Scientist: The starting design is an antibody Fv against a C40 family peptidase from Actinomycetes.

Target: MRENKVRDSLSVAKNQKGDPYVYGAAGPNRFDCSGLTQFSYGRAGLYLPRTSDAQYRYVRHIDKSNIRRGDLMFFLNSGGVYHVGIFVGRNNGDAYILHASRPGTVVHRERVWTSQWRAGTLRRR

Starting Fv: VH: DVKLQESGGGSVKLGGSLKLSCVVSGFTSNLPDPSWVRQTPEKRLELVAVIIPILGFDYYPDNVKGRFTISRDNAENTLYLQMSSLKSEDTALYYCARTTPESTALRYWGQGTSVTVSS VL: DIQLTQSPASLAVSLGQRATISCRASQSVNLGKLILLHWYQHKPGQPPKLLIKYAKKLVSGVPARFSGSGSGTDFTLNIHPVEEEDTATYYCQHDYHFTLTFGGGTKLEIK

The predicted pose of the binder on its target:
């Protein structure tokens, strides 16, 4: 049941492709990074807190090699978590993310730009 | 009004180093993606470096990667370009430029500072 | 990386006529419906000036005689009617995958 909800969260997020990035927004048609994940998971019946840092603390941390489609990718630096998106698979070893990335863009998928990320999931053990 | 002003250009020998500065003044809140763009003597425009702060990411084209470093001082509204191991192909007019919160296009540009690399 | 090829490299157009400048991308620069292609005007002794964003959107303060069209890989900047002040080099630029890349430029002169 939880695995179905995580898969459904990804489906909700995919339906948001083309929606504008807006700082502080969490739907239904405008998002920032953690607003997209919160909205998508919430529509599938899974709770996530509002901020990327709070989401990182809330989810179960898993090894990068165990991340599955619909799980969360958290981007960190010395100041903490600064970005989050939804893992959508790999192609030729490169991880792909679905996210609301930055001002002037829209919800989209793209190749991940750094190796400095951590995996988190709401799937059960 | 937003104003960008570059400084620090000049003549330098092959293999040398130079640090460019760009001061932003006027209403500058939320000009998110600062960059350095150069115009070569052949009149080509080339990205040199960009900071994308919201993604924690700095980008450099291959031809300058490892030799140039972009950085900023938010307290002084200043963007820097540290250049090292300079080559003759680095001779150019160097601009700083910024986006706006609503667009990825380079809306604001400075006047440029000239760099000449000579043997 | 996505390369941008502009054509022609230069053109001369009579005052009041139409100038048409082409930009072709080696791969699509669309992010869904969003077109990550921009046009700039560059006059000697001045910084580049943004004219058109997202292929088609005229920037505030730019004269309406400038327009942009295209999607995917093929883009056009039109200037009609051409004025003497339009003597400049024009560049397309994409911002796909953080790799800001400019076309080679098209020099416009008024005959």
């Amino acid at each position: 049941m939880r695995e179905n909800k995580v898969r459904d969260s990804l489906s909700v997020a995919k339906n948001q492709k083309g929606d504008p990035y807006v700082y502080g927004a969490a739907g239904p048609n405008r998002f920032d990074c953690s607003g997209l994940t919160q909205f998508s998971y919430g529509r599938a019946g899974l709770y996530l807190p509002r901020t990327s840092d709070a989401q990182y603390r809330y989810v179960r941390h898993i090894d990068k090699s165990n991340i599955r489609r619909g799980d969360l990718m958290f981007f960190l630096n010395s100041g903490g978590v600064y970005h989050v998106g939804i893992f959508v698979g790999r192609n030729n070893g490169d991880a792909y993310i679905l996210h609301a990335s930055r001002p002037g863009t829209v919800v989209h998928r793209e190749r991940v730009w750094t190796s400095q990320w951590r995996a988190g999931t709401l799937r059960r053990r | 009004d937003v104003k960008l002003q570059e400084s620090g250009g000049g003549s330098v020998k092959l293999g040398g180093s130079l640090k460019l500065s760009c001061v932003v003044s006027g209403f500058t809140s939320n000009l998110p993606d600062p960059s350095w763009v150069r115009q070569t003597p052949e009149k080509r425009l080339e990205l040199v470096a960009v900071i994308i702060p919201i993604l924690g990411f700095d980008y450099y084209p291959d031809n300058v990667k490892g030799r140039f470093t972009i950085s900023r001082d938010n307290a002084e509204n200043t963007l820097y370009l540290q250049m090292s191991s300079l080559k003759s192909e680095d001779t150019a007019l160097y601009y700083c430029a910024r986006t706006t919160p609503e667009s990825t296009a380079l809306r604001y540009w400075g006047q440029g500072t000239s760099v000449t690399v000579s043997s | 990386d996505i390369q941008l090829t502009q054509s022609p490299a230069s053109l001369a157009v009579s005052l009041g006529q139409r100038a048409t400048i082409s930009c072709r991308a080696s791969q699509s620069v669309n992010l869904g419906k969003l077109i990550l292609l921009h046009w700039y005007q560059h006059k000697p002794g001045q910084p580049p000036k943004l004219l058109i964003k997202y292929a088609k959107k005229l920037v505030s303060g730019v004269p309406a005689r400038f327009s942009g069209s295209g999607s995917g890989t093929d883009f056009t900047l039109n200037i009609h009617p051409v004025e003497e002040e339009d003597t400049a080099t024009y560049y397309c630029q994409h911002d796909y995958h953080f790799t800001l890349t400019f076309g080679g430029g098209t020099k416009l002169e008024i005959k």

How does it sit?

Colleague: The structures and binding changes are all computed predictions, not measurements. Numbering runs sequentially along each chain, and I mark antibody residues as heavy or light.

The Fv surrounds the target loop from Ser101 to Val106. Heavy Asp33 and light Asp95 form salt bridges with target Arg102, and light Tyr54 hydrogen-bonds to the backbone of target Gly104. On one side, heavy Leu55 lies against target His83, Ser101 and Trp113, with backbone hydrogen bonds to Tyr82 and Trp113. On the other, the light chain covers target Thr105, Val106, His108 and Glu110.

Scientist: What does light Gly32Glu do?

Colleague: The modelled interface improves greatly. This CDR-L1 glycine has no consistent contact, whereas glutamate reaches target Lys17, Gly18 and Val106. Light Leu31 also gains target Thr105, and light His97 hydrogen-bonds to target Glu110. Filling unused space probably helps, as may the nearby lysine's positive charge, though no salt bridge appears. This becomes the parent, the design that further changes build on.

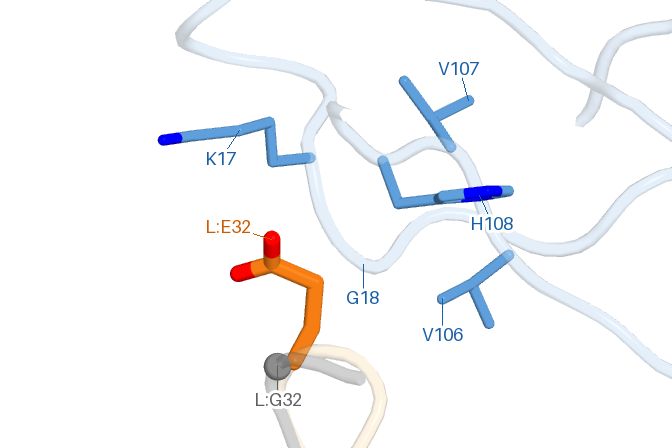
Light Gly32Glu near target Lys17, Gly18 and Val106, with the old side chain gray, the new one orange and target residues blue. Only one of the repeated predictions is pictured each time, with dashes for its possible hydrogen bonds; the text follows the consensus of the predictions, so the two can differ.

Scientist: And heavy Ile54Asp, in CDR-H2?

Colleague: It is predicted to be beneficial. Isoleucine rests against target Tyr21, Arg102 and Pro103. Aspartate keeps the Arg102 contact, hydrogen-bonds to Tyr21 and makes a backbone hydrogen bond with His83, while heavy Pro32 picks up target Pro103. An acid plausibly suits the arginine's surroundings better than a hydrocarbon does. The change carries forward.

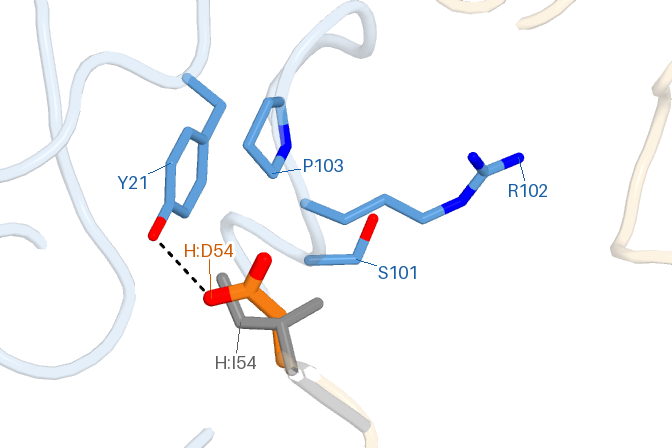
Heavy Ile54Asp beside target Tyr21, Arg102 and Pro103.

Scientist: What about heavy Gly56Asn/Phe57Tyr/Pro101Glu with light Lys57Thr?

Colleague: That variant scores above the parent and replaces it. Heavy Asn56 meets target Asn77 and Tyr82, where glycine only grazes Tyr82, and heavy Tyr57 stays against target Trp113. Heavy Glu101 trades proline's backbone hydrogen bond with target Gly104 for contact with Pro103. Light position 57 has no stable contact either way. Heavy Asp54 loses its hydrogen bonds, so the design seems not to depend on them. No single change can take the credit.

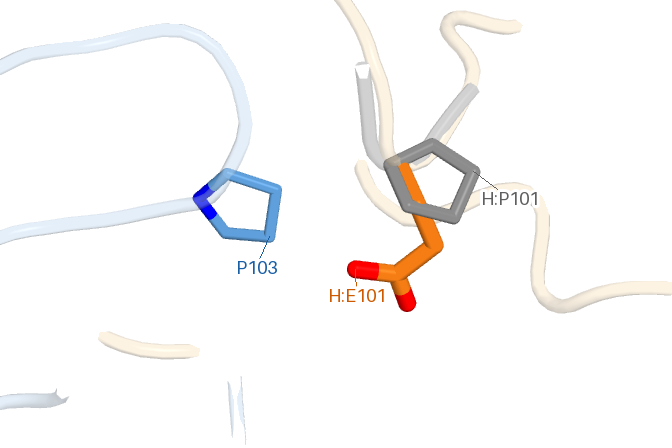
Heavy Pro101Glu beside target Pro103.

Scientist: Does heavy Glu102Asp matter?

Colleague: It is predicted to be neutral, so the parent stays. Either acid at this CDR-H3 position only brushes target Gly104, which may be why length matters little. Heavy Glu101 loses its contact with target Pro103 at no evident cost.

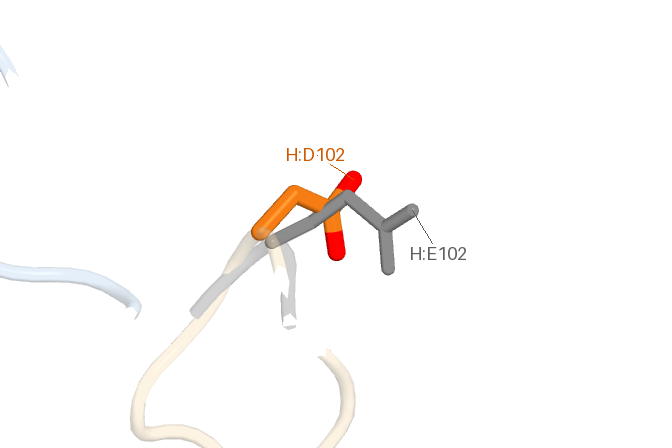
Heavy Glu102Asp, with no target residue close enough to be drawn.

Scientist: How about heavy Thr104Ile, in the same loop?

Colleague: It scores level with the parent and isn't kept. Threonine sits against target Gly104, and isoleucine extends that to Thr105 without a clear benefit.

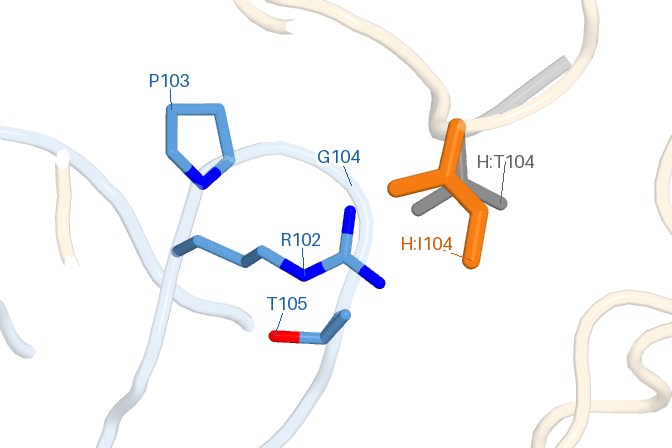
Heavy Thr104Ile near target Gly104 and Thr105.

Scientist: And heavy Thr104Val?

Colleague: The modelled interface is essentially unchanged, and threonine stays. Valine has nearly the same shape and makes the same contact with target Gly104, suggesting that the hydroxyl is dispensable.

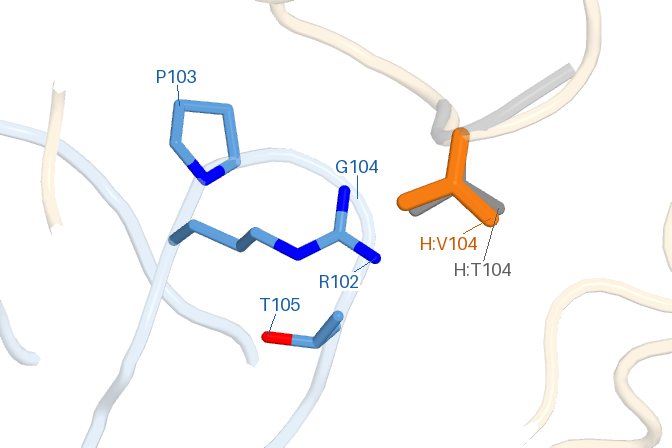
Heavy Thr104Val near target Gly104 and Thr105.

Scientist: What happens with heavy Leu55Trp/Tyr57Phe and light Leu34Ser/Tyr54Phe?

Colleague: The combination is predicted to be very harmful and is dropped. It has no reliable placement on the target, so I can only reason from the parent. Tryptophan may crowd heavy Leu55's site between target His83, Ser101 and Trp113. Light Ser34 offers less surface to target Thr105 and Val106, and light Phe54 lacks the hydroxyl to bond with target Gly104. Heavy Phe57 merely restores the starting residue. The individual effects can't be separated.

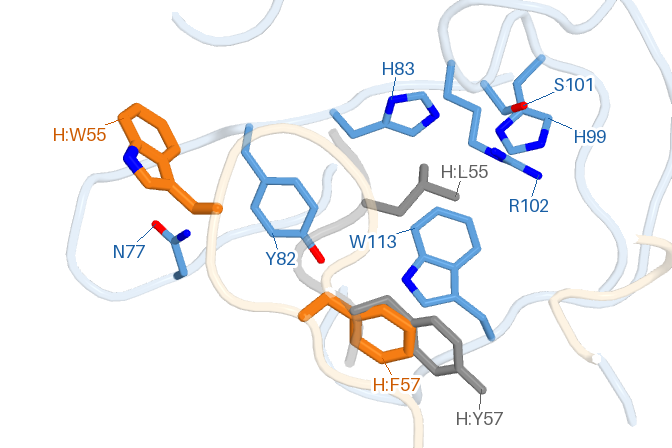
Heavy Leu55Trp/Tyr57Phe laid onto the parent's pose, near target Tyr82, His83, Ser101 and Trp113.

Scientist: What about heavy Glu101Asp?

Colleague: It is predicted to be harmless, but no advance, so glutamate remains. The shorter acid still reaches target Pro103, and light His97 adds contact with target Glu110. Either length appears to fit.

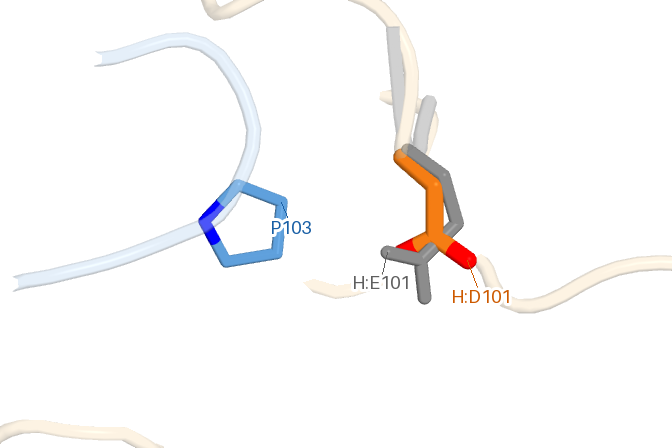
Heavy Glu101Asp beside target Pro103.

Scientist: And heavy Pro32Asn/Ser103Arg/Thr104Leu with light Phe98Val?

Colleague: That scores far below the parent, with no dependable pose, and is discarded. In the parent, heavy Pro32 touches target Pro103, heavy Ser103 and Thr104 border target Gly104, and light Phe98 lies against target Glu110 and Trp113. Losing that aromatic ring, or adding a bulky positive charge near the Arg102 loop, could hurt, but neither is tested alone.

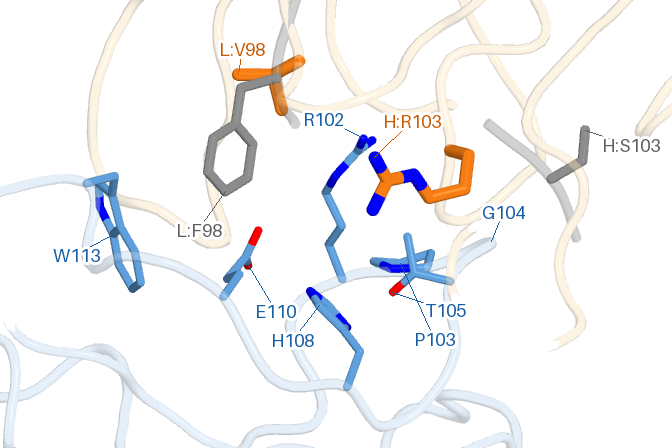
Light Phe98Val and heavy Ser103Arg laid onto the parent's pose, near target Arg102, Gly104, Glu110 and Trp113.

Scientist: How does light Leu31Trp fare?

Colleague: The modelled interface deteriorates sharply, so leucine stays. Leucine spans target Thr105, Val106 and His108. Tryptophan keeps Thr105 and His108 but misses Val106, and light Glu32 loses that valine too. The large ring probably disturbs how CDR-L1 settles against it.

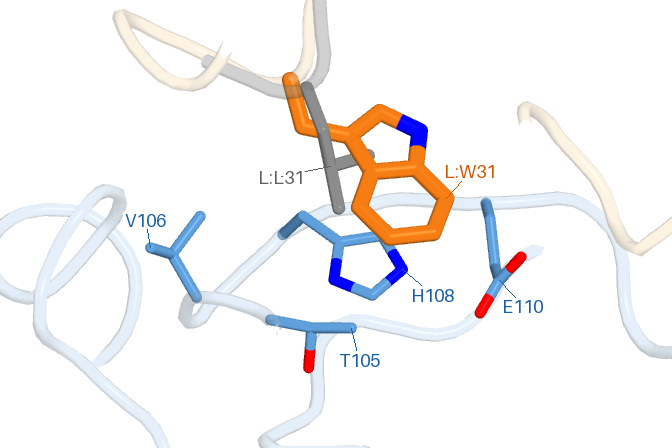
Light Leu31Trp near target Thr105, Val106 and His108.

Scientist: What does heavy Thr104Asp do?

Colleague: It is predicted to diminish binding severely and is rejected. Threonine's contact with target Gly104 gives way to an uncertain pose. Since valine and isoleucine are tolerated, the likely problem is a charge pressed against the target loop with nothing to compensate it, although aspartate also lacks their beta-branched shape.

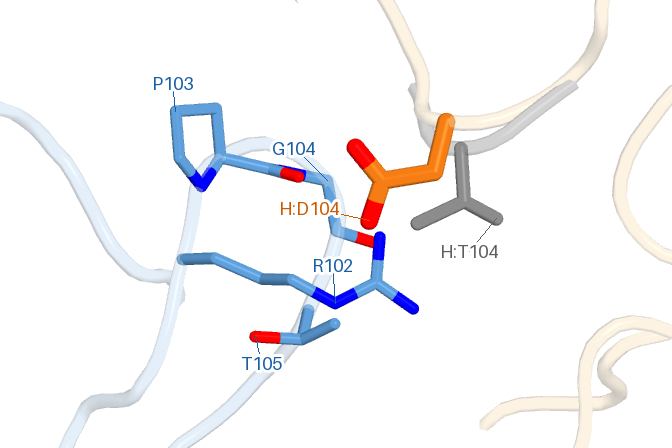
Heavy Thr104Asp laid onto the parent's pose, near target Gly104 and Thr105.

Scientist: And light Phe98Trp, in CDR-L3?

Colleague: The predicted effect is neutral, and phenylalanine is retained. Tryptophan keeps target Trp113 but exchanges Glu110 for Arg111. Light Asp95 gains a backbone hydrogen bond with target Arg102, while heavy Leu55 loses target His83 and Ser101. Those shifts may cancel out.

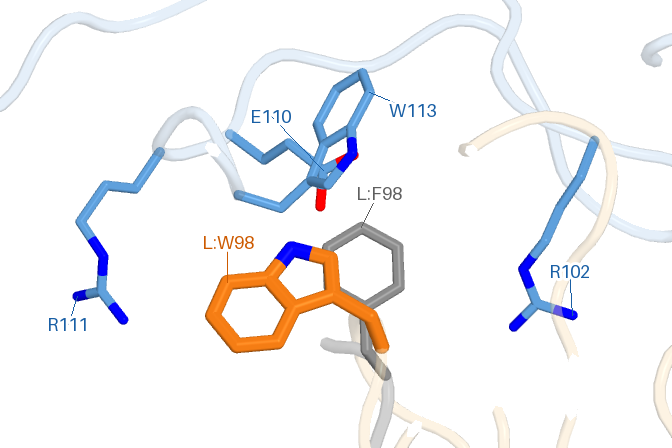
Light Phe98Trp near target Glu110, Arg111 and Trp113.

Scientist: What about heavy Asn56Asp?

Colleague: It is predicted to be deleterious and isn't adopted. Aspartate keeps asparagine's contacts with target Asn77 and Tyr82 and even hydrogen-bonds to Asn77, while light His97 adds contact with target Glu110. The contacts don't explain the decline. Perhaps partly burying a charge costs more than the bond returns.

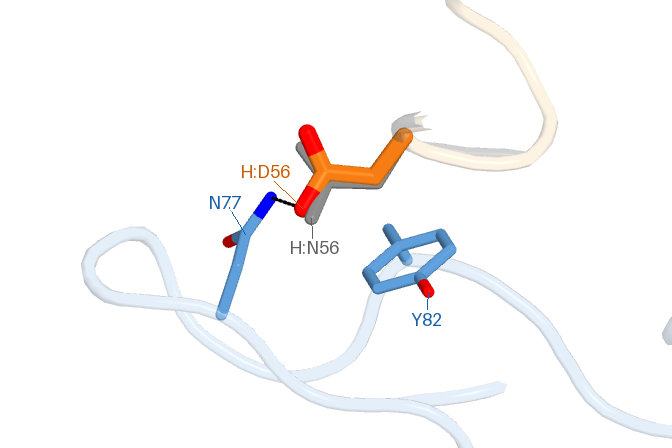
Heavy Asn56Asp beside target Asn77 and Tyr82.

Scientist: How about heavy Asp54Phe/Leu55Thr/Glu101Asp with light Glu32Asp?

Colleague: The variant falls far below the parent and is set aside, with no trustworthy pose to inspect. Heavy Phe54 removes an acid beside target Arg102, heavy Thr55 may underfill leucine's site by target Trp113, and light Asp32 may fall short of target Lys17, Gly18 and Val106. Heavy Glu101Asp is neutral alone, so suspicion falls on the others or on the combination.

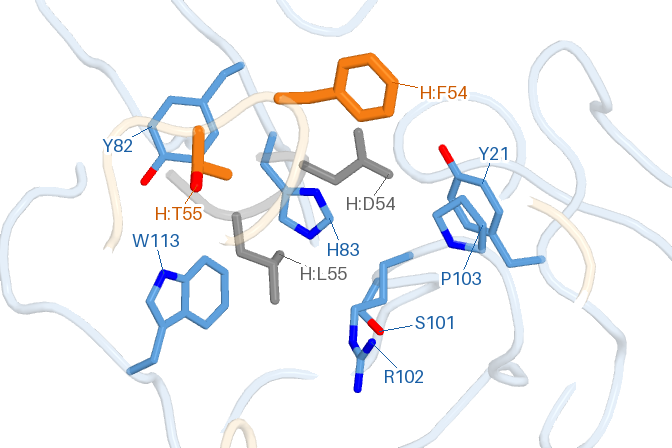
Heavy Asp54Phe/Leu55Thr laid onto the parent's pose, near target Tyr21, His83, Arg102 and Trp113.

Scientist: And heavy Pro32Met/Glu101Gln with light Leu31Lys/Glu32Gln?

Colleague: Together they are predicted to be strongly deleterious, and the parent stands. Light Lys31 gains a hydrogen bond to target His108 and a salt bridge with Glu110, but gives up Thr105 and Val106. Light Gln32 and heavy Met32 preserve the earlier contacts, while heavy Gln101 only skims target Pro103 and Gly104. Losing Val106 echoes light Leu31Trp, but the removal of both acids could also matter.

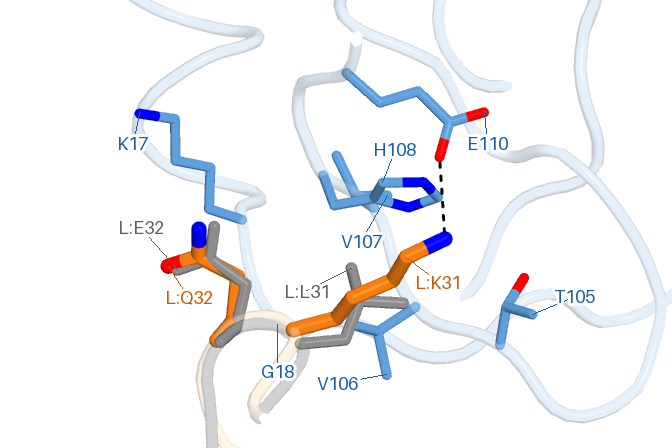
Light Leu31Lys/Glu32Gln near target Lys17, Val106, His108 and Glu110.

Scientist: What does heavy Asn56Ser do?

Colleague: It scores about the same as the parent, so asparagine stays. Serine keeps the contact with target Tyr82 and hydrogen-bonds to Asn77. Aspartate makes that bond too yet scores lower, which suggests that this site prefers an uncharged residue.

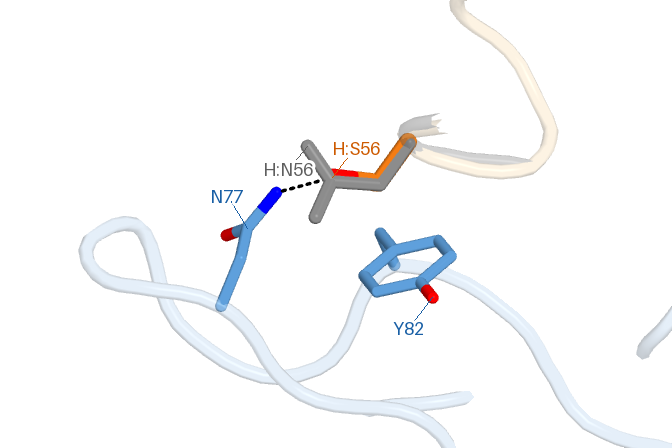
Heavy Asn56Ser beside target Asn77 and Tyr82.

Scientist: Which design comes out best overall?

Colleague: The one carrying heavy Ile54Asp/Gly56Asn/Phe57Tyr/Pro101Glu and light Gly32Glu/Lys57Thr. It scores far above the start, and its interface is predicted with confidence.

Final Fv: VH: DVKLQESGGGSVKLGGSLKLSCVVSGFTSNLPDPSWVRQTPEKRLELVAVIIPDLNYDYYPDNVKGRFTISRDNAENTLYLQMSSLKSEDTALYYCARTTEESTALRYWGQGTSVTVSS VL: DIQLTQSPASLAVSLGQRATISCRASQSVNLEKLILLHWYQHKPGQPPKLLIKYAKTLVSGVPARFSGSGSGTDFTLNIHPVEEEDTATYYCQHDYHFTLTFGGGTKLEIK

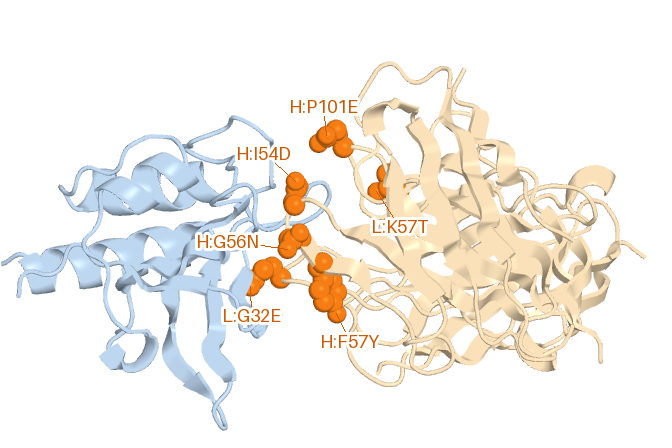
The final complex, with the target pale blue, the Fv pale orange and the side chains that differ from the start as orange spheres.

Scientist: So what does this target want from a binder?

Colleague: The predictions favor a grip on the target's Arg102 loop from both chains. Heavy Asp33 and Asp54 supply acids beside Arg102, and light Tyr54 bonds to the backbone of target Gly104. Light Glu32 extends the interface to target Lys17 and Gly18, and light Leu31 and Leu34 cover target Thr105 and Val106. Around target Trp113, the best design has heavy Leu55 and aromatics at heavy 57 and light 98, though the evidence for several of these residues comes only from contacts and combined changes.

The predictions also favor an uncharged, beta-branched residue at heavy 104 and a small, neutral polar one at heavy 56, while heavy 101 and 102 accept either acid. Avoid aspartate at heavy 56 or 104 and tryptophan at light 31, and don't assume that an extra hydrogen bond or salt bridge improves a design.